The problem at this site was how to cover an exposed hydrophobic surface while accommodating the charges at its edge. The target is an anti-sigma factor antagonist from Spirochaetota. Its largely helical site presents L60, I64, L67, M93, M94, L95 and V98, bordered by the small polar S57 and S61 and the basic K68 and R97.

Target sequence: MDLVIEEKNGEGCDIVALSGRLNGASAPEFKQRIRQIVEGGKSRLILDMAGVSFIDSSGLSALISGLKATREAGGFLRLASLGSQVAAVIKLMMLDRVFDVYADVTAAMP

The starting binder, a nanobody: QVQLQESGGGLVQPGGSLRLSCAASGTGGFGLFQGWYRQAPGKERELVASILLGEWQVYAESVEGRFTISRDNVKNTLYLQMNSLKPEDTAMYYCRDMFGPSWGQGTQVTVSS

In silico complex, binder last:
Amino acid sequence: MDLVIEEKNGEGCDIVALSGRLNGASAPEFKQRIRQIVEGGKSRLILDMAGVSFIDSSGLSALISGLKATREAGGFLRLASLGSQVAAVIKLMMLDRVFDVYADVTAAMP
Amino acid sequence: QVQLQESGGGLVQPGGSLRLSCAASGTGGFGLFQGWYRQAPGKERELVASILLGEWQVYAESVEGRFTISRDNVKNTLYLQMNSLKPEDTAMYYCRDMFGPSWGQGTQVTVSS
């Protein structure tokens, strides 16, 4: 199943809602969308991952690339509403020491 | 298929240093995520250091500031520099591609006076 990416404006940030699977098939589209958002001057991003049921190494690489892009532009990339599979992968990889993770989008707001 | 071989372990006094090596052989090189794990007697294996995309280093709290992970892509070798070693660091140390299929035999590190 493909990934659906929706962008919404927030107060002082932008919310990128993801639904589906973040894997080798969808990672390129996600990376391109984040690059376009950052190139458009928006570098303070919250990823709403409530709809993400699966992540693999390709998806993790794409998340890390997005984190790098937003930080280089002076912003942030915050993760919100992780499902159980994604949360487990983040913990197993010690990526909770890399990403700022929040229970939901409201908690992730600056 | 990539084969990984750990080396560089040994007996060292508290406060000492060791550098572990992990040579990759076979077809291909390292993947996107590599880590050093350790297993002390009677405990589960734990990830102590990882390198992501060849450039981001992440450490367990117990070793942060004392251990440094690095990767040499030309030599296909992963390193763990361990400084200020403590008796609690005594364990069998393993390197791994973090999404890879198997474990090697490891290299023993013993910190004792």

All structures and outcomes here were computed predictions, and none was measured at the bench. A script chose the mutations, which were always in the binder and made on the running best. Numbering is sequential along each chain and follows no antibody scheme.

## Step 1: L52I

Binder L52, in CDR2, rested against target I64. With L52I, the running best was predicted to remain the better binder. The isoleucine kept I64 and also reached target L95, so the contacts do not explain the loss. Its branch near the backbone may have fitted the surrounding loop less comfortably.

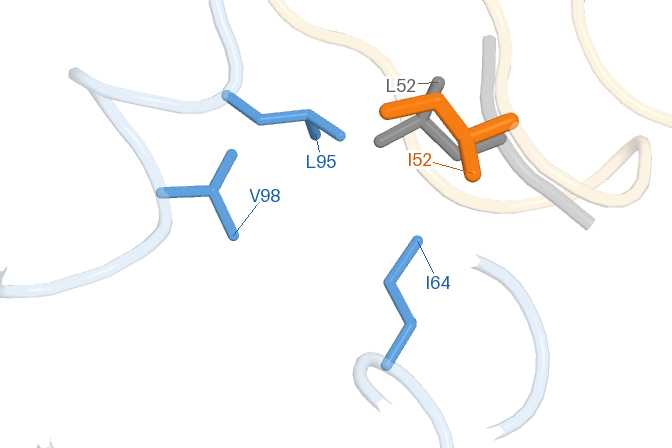
L52I beside target I64, L95 and V98, with the old side chain gray, the new one orange and target residues blue. Each close-up shows one of several predicted models, with close polar atoms joined by dashes; the description keeps to bonds found in a majority of the models.

## Step 2: S50L

Binder S50, in CDR2, only grazed target M93 and M94. According to the model, S50L decreased binding, and it was dropped. The leucine made firmer contact with M93 but none with M94. A hydrophobic group looks attractive beside methionines, but there was probably too little room for one this large.

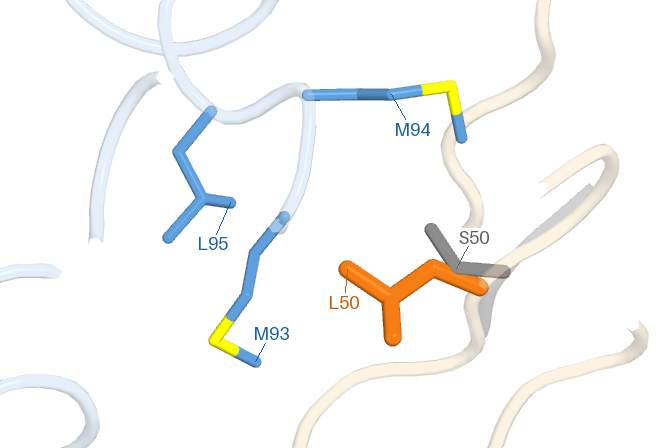
S50L with target M93, M94 and L95.

## Step 3: Y59W

Binder Y59, in CDR2, made a backbone hydrogen bond to target R97. With Y59W, the modelled binder appeared to bind less tightly, so tyrosine stayed. The hydrogen bond survived, as a main-chain interaction can when the side chain changes. The larger ring gained no contact, and the reason for the decline was unclear.

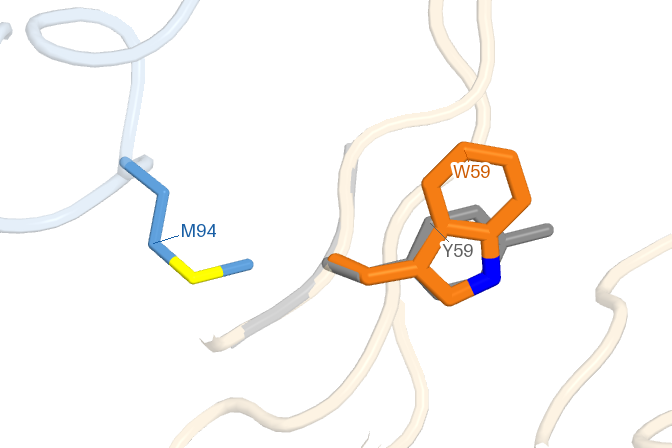
Y59W near target M94.

## Step 4: F33V

Binder F33, in CDR1, lay across target S57, L60, S61, I64 and M93. The predicted consequence of F33V was a severe impairment of binding, and it was rejected. The variant could not be placed reliably on the target. Valine is still hydrophobic, but presumably lacked the reach to bridge the helix and M93 as the ring had.

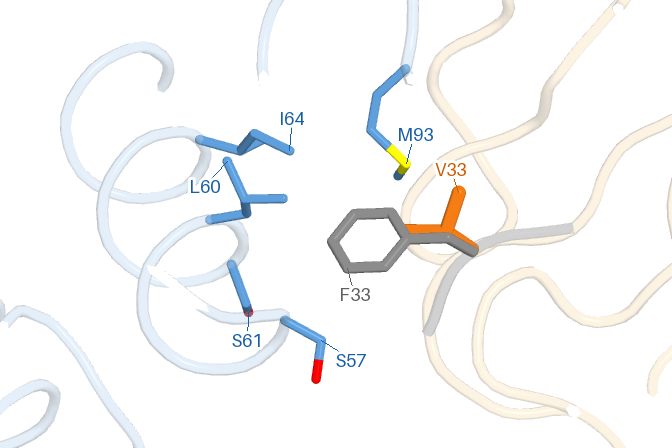
F33V overlaid on the earlier pose, with target S57, L60, S61, I64 and M93.

## Step 5: W56Y+V58W+F99L

In CDR2, binder W56 covered target I64, L67, K68 and V98, while binder V58 met target M94, R97 and V98. Binder F99, in CDR3, contacted target S57, L60 and M93. With W56Y+V58W+F99L in place, predicted engagement was far worse than for the running best, which stood. No convincing complex emerged. Crowding at 58 or a lost ring at 99 could have been responsible, but the effects could not be separated.

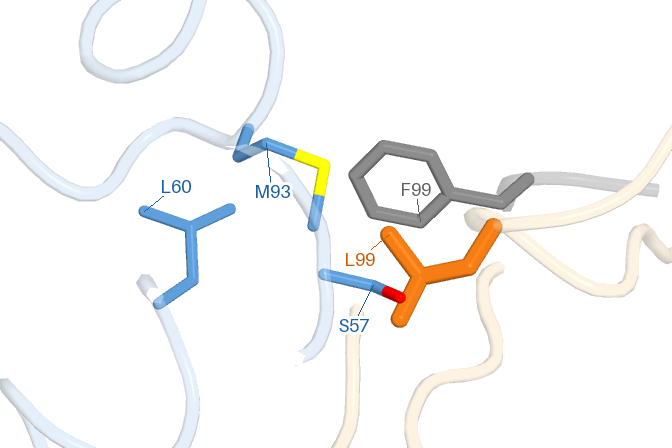
F99L overlaid on the earlier pose, with target S57, L60 and M93.

## Step 6: E55L+Y59L+F99V

Binder E55 formed a salt bridge with target K68, binder Y59 had its backbone bond to target R97, and binder F99 sat against target S57, L60 and M93. On modification by E55L+Y59L+F99V, predicted affinity fell steeply, and the set was discarded. The binding geometry became uncertain. Removing a charge partner and two aromatic rings at once left several plausible causes.

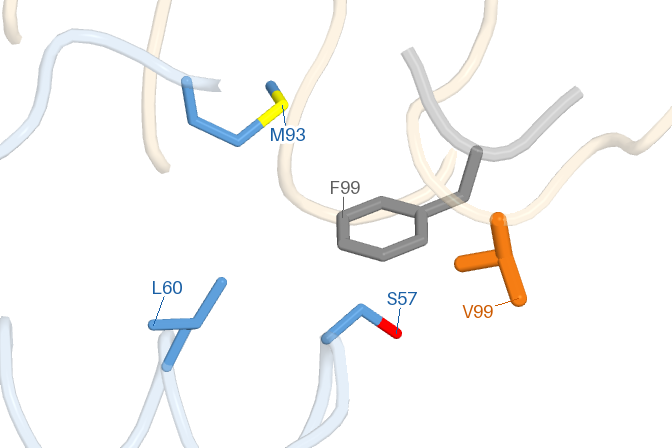
F99V with target S57, L60 and M93.

## Step 7: L32T+S50G+Y59F

Binder L32, in CDR1, brushed target S57 and S61, binder S50 brushed target M93 and M94, and binder Y59 bonded through its backbone to target R97. L32T+S50G+Y59F left the running best far ahead in predicted binding. The variant had no dependable docking position, which such modest contacts hardly explain. Glycine may have loosened the base of CDR2, though it was not tested alone.

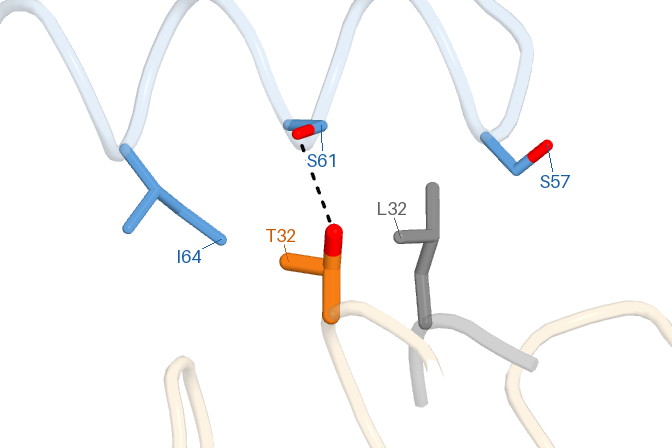
L32T with target S57, S61 and I64.

## Step 8: S50T+L53V+W56Y

Binder S50 lay at the fringe of target M93 and M94, binder L53 touched target S61 and I64, and binder W56 spanned target I64, L67, K68 and V98. According to the model, S50T+L53V+W56Y left binding about the same, so the running best was retained.

Threonine kept the glancing contacts, while valine had no lasting hold on the target. Tyrosine kept target I64 and V98, trading L67 and K68 for L95. This suggested that neither the leucine nor the full tryptophan ring was indispensable, and that W56Y alone was unlikely to explain step 5.

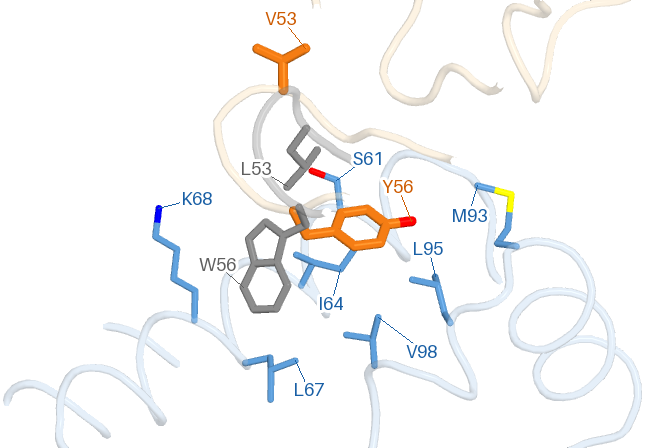
W56Y and L53V with target S61, I64, L67, K68, M93, L95 and V98.

## Step 9: S50T

Here only binder S50, with its light touch on target M93 and M94, was changed. With S50T, the binder appeared in the prediction to bind about as tightly, and serine was kept. Threonine made the same marginal contacts, and binder L52 picked up target L95. Position 50 apparently had room for an extra methyl group, though not for leucine.

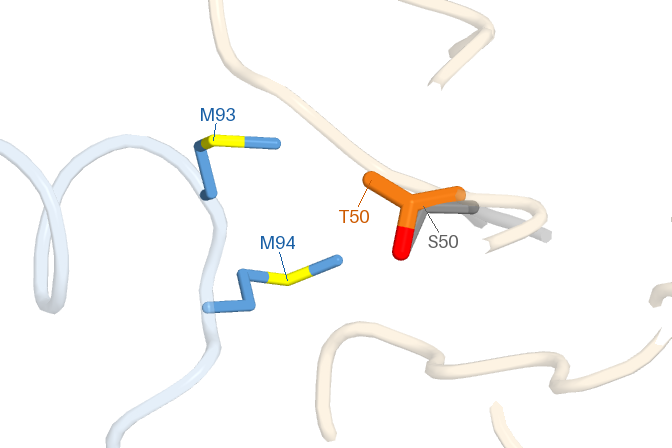
S50T with target M93 and M94.

## Step 10: L32S+E55D+W56F

Binder L32 skimmed target S57 and S61, binder E55 paired with target K68, and binder W56 lay over target I64, L67, K68 and V98. L32S+E55D+W56F had essentially no net effect on predicted binding and was not adopted. Serine still grazed S61, the shorter aspartate preserved the salt bridge, and phenylalanine retained only target V98. Every aromatic modelled at 56 had touched V98, perhaps the contact that mattered most there.

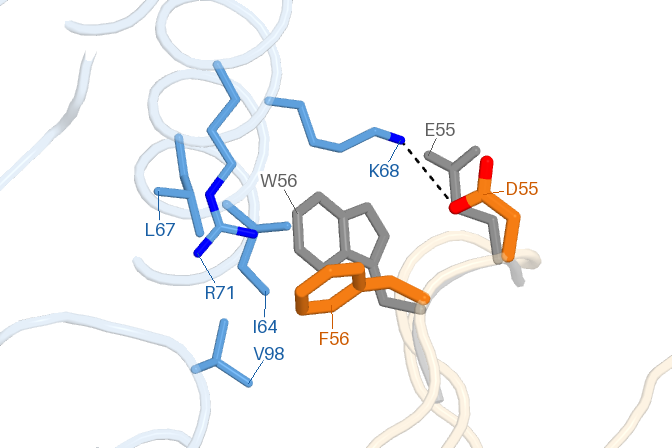
W56F and E55D with target I64, L67, K68, R71 and V98.

## Step 11: F33V+S50G+F99Y

Binder F33 and F99 shared target S57, L60 and M93, with F33 extending to S61 and I64, while binder S50 just reached target M93 and M94. With F33V+S50G+F99Y in place, the target was predicted to be engaged far worse, and the running best stayed. The model found no trustworthy arrangement. F33V had done as much alone, so little could be learned about its companions.

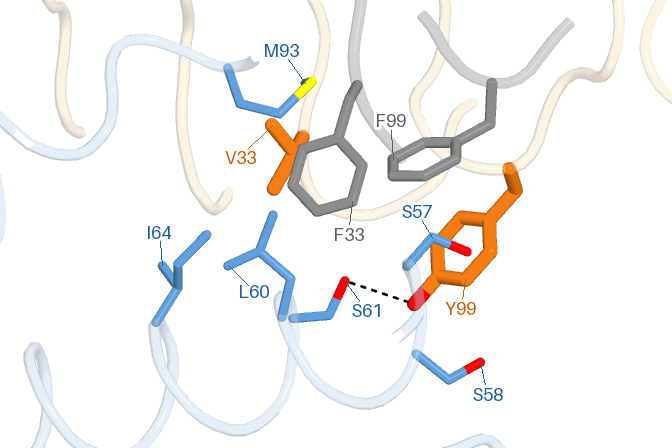
F33V and F99Y with target S57, S58, L60, S61, I64 and M93.

## Step 12: L52G+Y59F+M98A

Binder L52 contacted target I64, binder Y59 made its backbone bond to target R97, and binder M98, in CDR3, touched target M93. Through L52G+Y59F+M98A, predicted affinity fell, and the set was dropped.

Glycine lost its footing on the target, but phenylalanine kept the backbone bond and alanine still met M93. Binder Y37 now touched target L92 and hydrogen-bonded to its backbone, and binder W56 reached M93. Meanwhile, binder L47 lost M93, binder L53 lost I64, and binder E55 lost its bridge to K68. Such scattered changes suggested that the binder had shifted to settle into the vacated space.

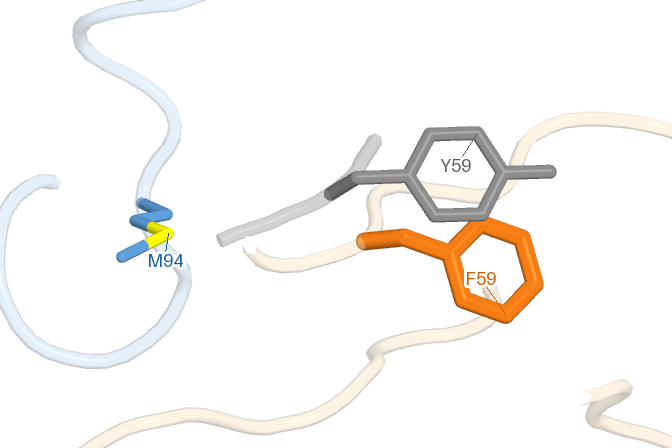
Y59F near target M94.

## Step 13: Q34M+L53P+G54D

Binder Q34 and G54 had no persistent target contact, while binder L53 leaned on target S61 and I64. With Q34M+L53P+G54D, the running best was predicted to be outperformed, and this variant replaced it.

Methionine remained out of contact, and proline kept only S61. The new aspartate formed a salt bridge with target K68 as binder E55 gave up its own, and binder L52 gained target L95. Proline may have stiffened CDR2, aspartate may have offered a better-placed charge, or methionine may have helped within the nanobody. None could be credited individually.

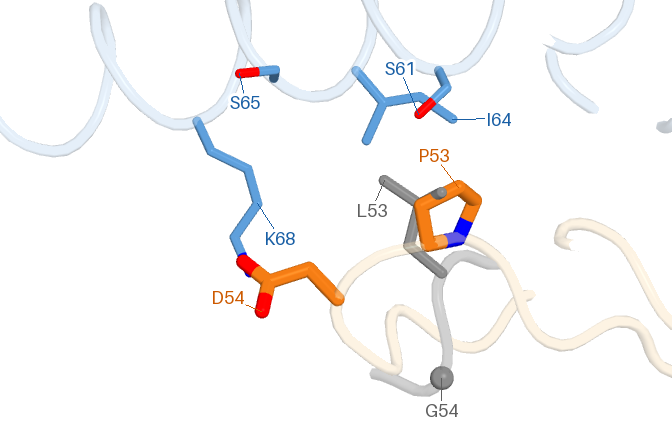
L53P and G54D with target S61, I64, S65 and K68.

## Step 14: L32A+F33G+M98D

In the new running best, binder L32 grazed target S61, binder F33 covered target S57, L60, S61, I64 and M93, and binder M98 met target M93. According to the model, L32A+F33G+M98D greatly decreased binding, and it was rejected. No well-defined complex was obtained. Deleting the ring at 33 was probably enough, although a carboxylate beside M93 may have added a penalty.

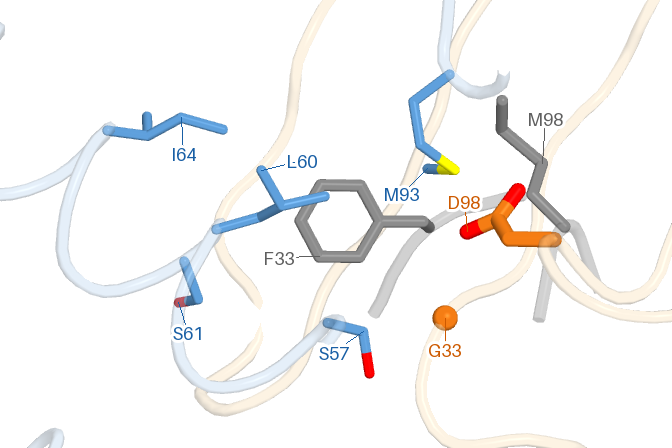
F33G and M98D with target S57, L60, S61, I64 and M93.

## Step 15: F33D

Binder F33 still bridged target S57, L60, S61, I64 and M93. With F33D, the modelled binder appeared to bind far less tightly, so phenylalanine remained. Again the variant could not be positioned with confidence. Aspartate would cover less surface and bring a charge against hydrocarbon, and the valine result suggested that lost coverage alone could account for this.

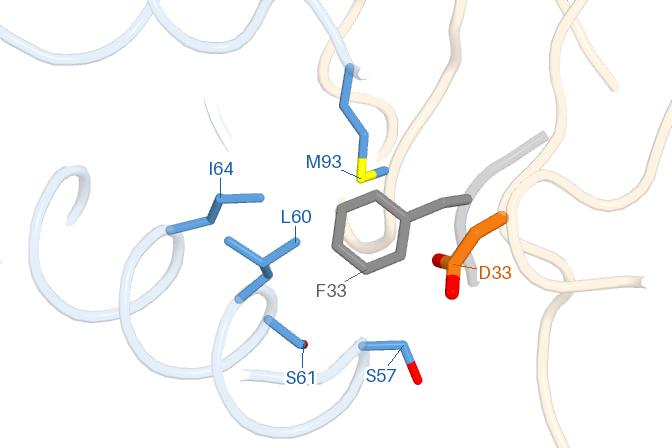
F33D overlaid on the earlier pose, with target S57, L60, S61, I64 and M93.

## Step 16: L52I

Binder L52, now next to P53 and D54, touched target I64 and L95. The predicted consequence of L52I was enhanced binding, and it was carried forward. Isoleucine contacted only I64, and binder F33 lost target S61, so the contacts do not explain the gain. The same mutation had been unfavorable in step 1. Most likely, the mutations from step 13 had changed which shape fitted the loop.

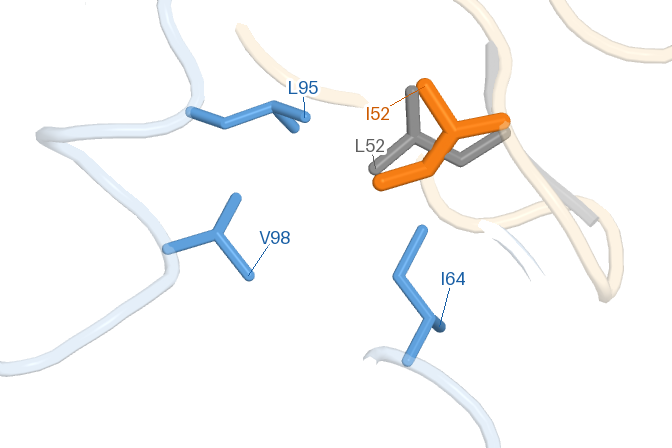
L52I with target I64, L95 and V98.

## The resulting design

The overall best carried Q34M+L52I+L53P+G54D and was predicted to bind far better than the start, with moderate confidence in its interface. That model also showed binder framework residue E64 in a salt bridge with target R97, and binder F99 reaching target D56.

Final sequence: QVQLQESGGGLVQPGGSLRLSCAASGTGGFGLFMGWYRQAPGKERELVASIIPDEWQVYAESVEGRFTISRDNVKNTLYLQMNSLKPEDTAMYYCRDMFGPSWGQGTQVTVSS

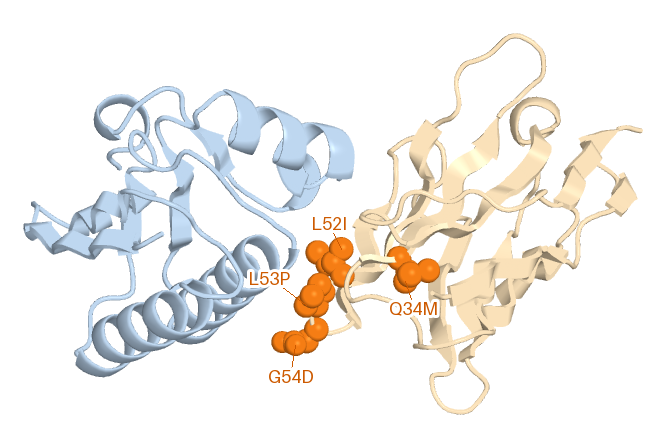
The whole final complex, with the target pale blue, the binder pale orange and side chains that differ from the start as orange spheres.

## What this target wants

The predictions favor, above all, a broad hydrophobic ring at binder position 33, covering target S57, L60, I64 and M93. Binder F99 shares much of that surface and is best kept, although it was only ever mutated in combination. Binder L47 and M98 add hydrophobic contact with target M93, and binder L47 and V58 with target M94.

In CDR2, the predictions favor a branched aliphatic residue at 52 against target I64, with isoleucine preferred only in the design carrying M34, P53 and D54. They also support an aromatic at 56 over target V98, a small residue such as serine or threonine at 50, and tyrosine at 59, whose backbone bonds to target R97. At the rim, the best model paired binder acids with target K68 and R97.

The changes to avoid are a small or charged side chain at binder position 33, leucine at 50 and tryptophan at 59. Combinations that introduced glycine at 33, 50 or 52 also fared poorly in the predictions. Extra contacts did not reliably mean better predicted binding, and a mutation rejected in one loop setting could be worth revisiting once its neighbors had changed.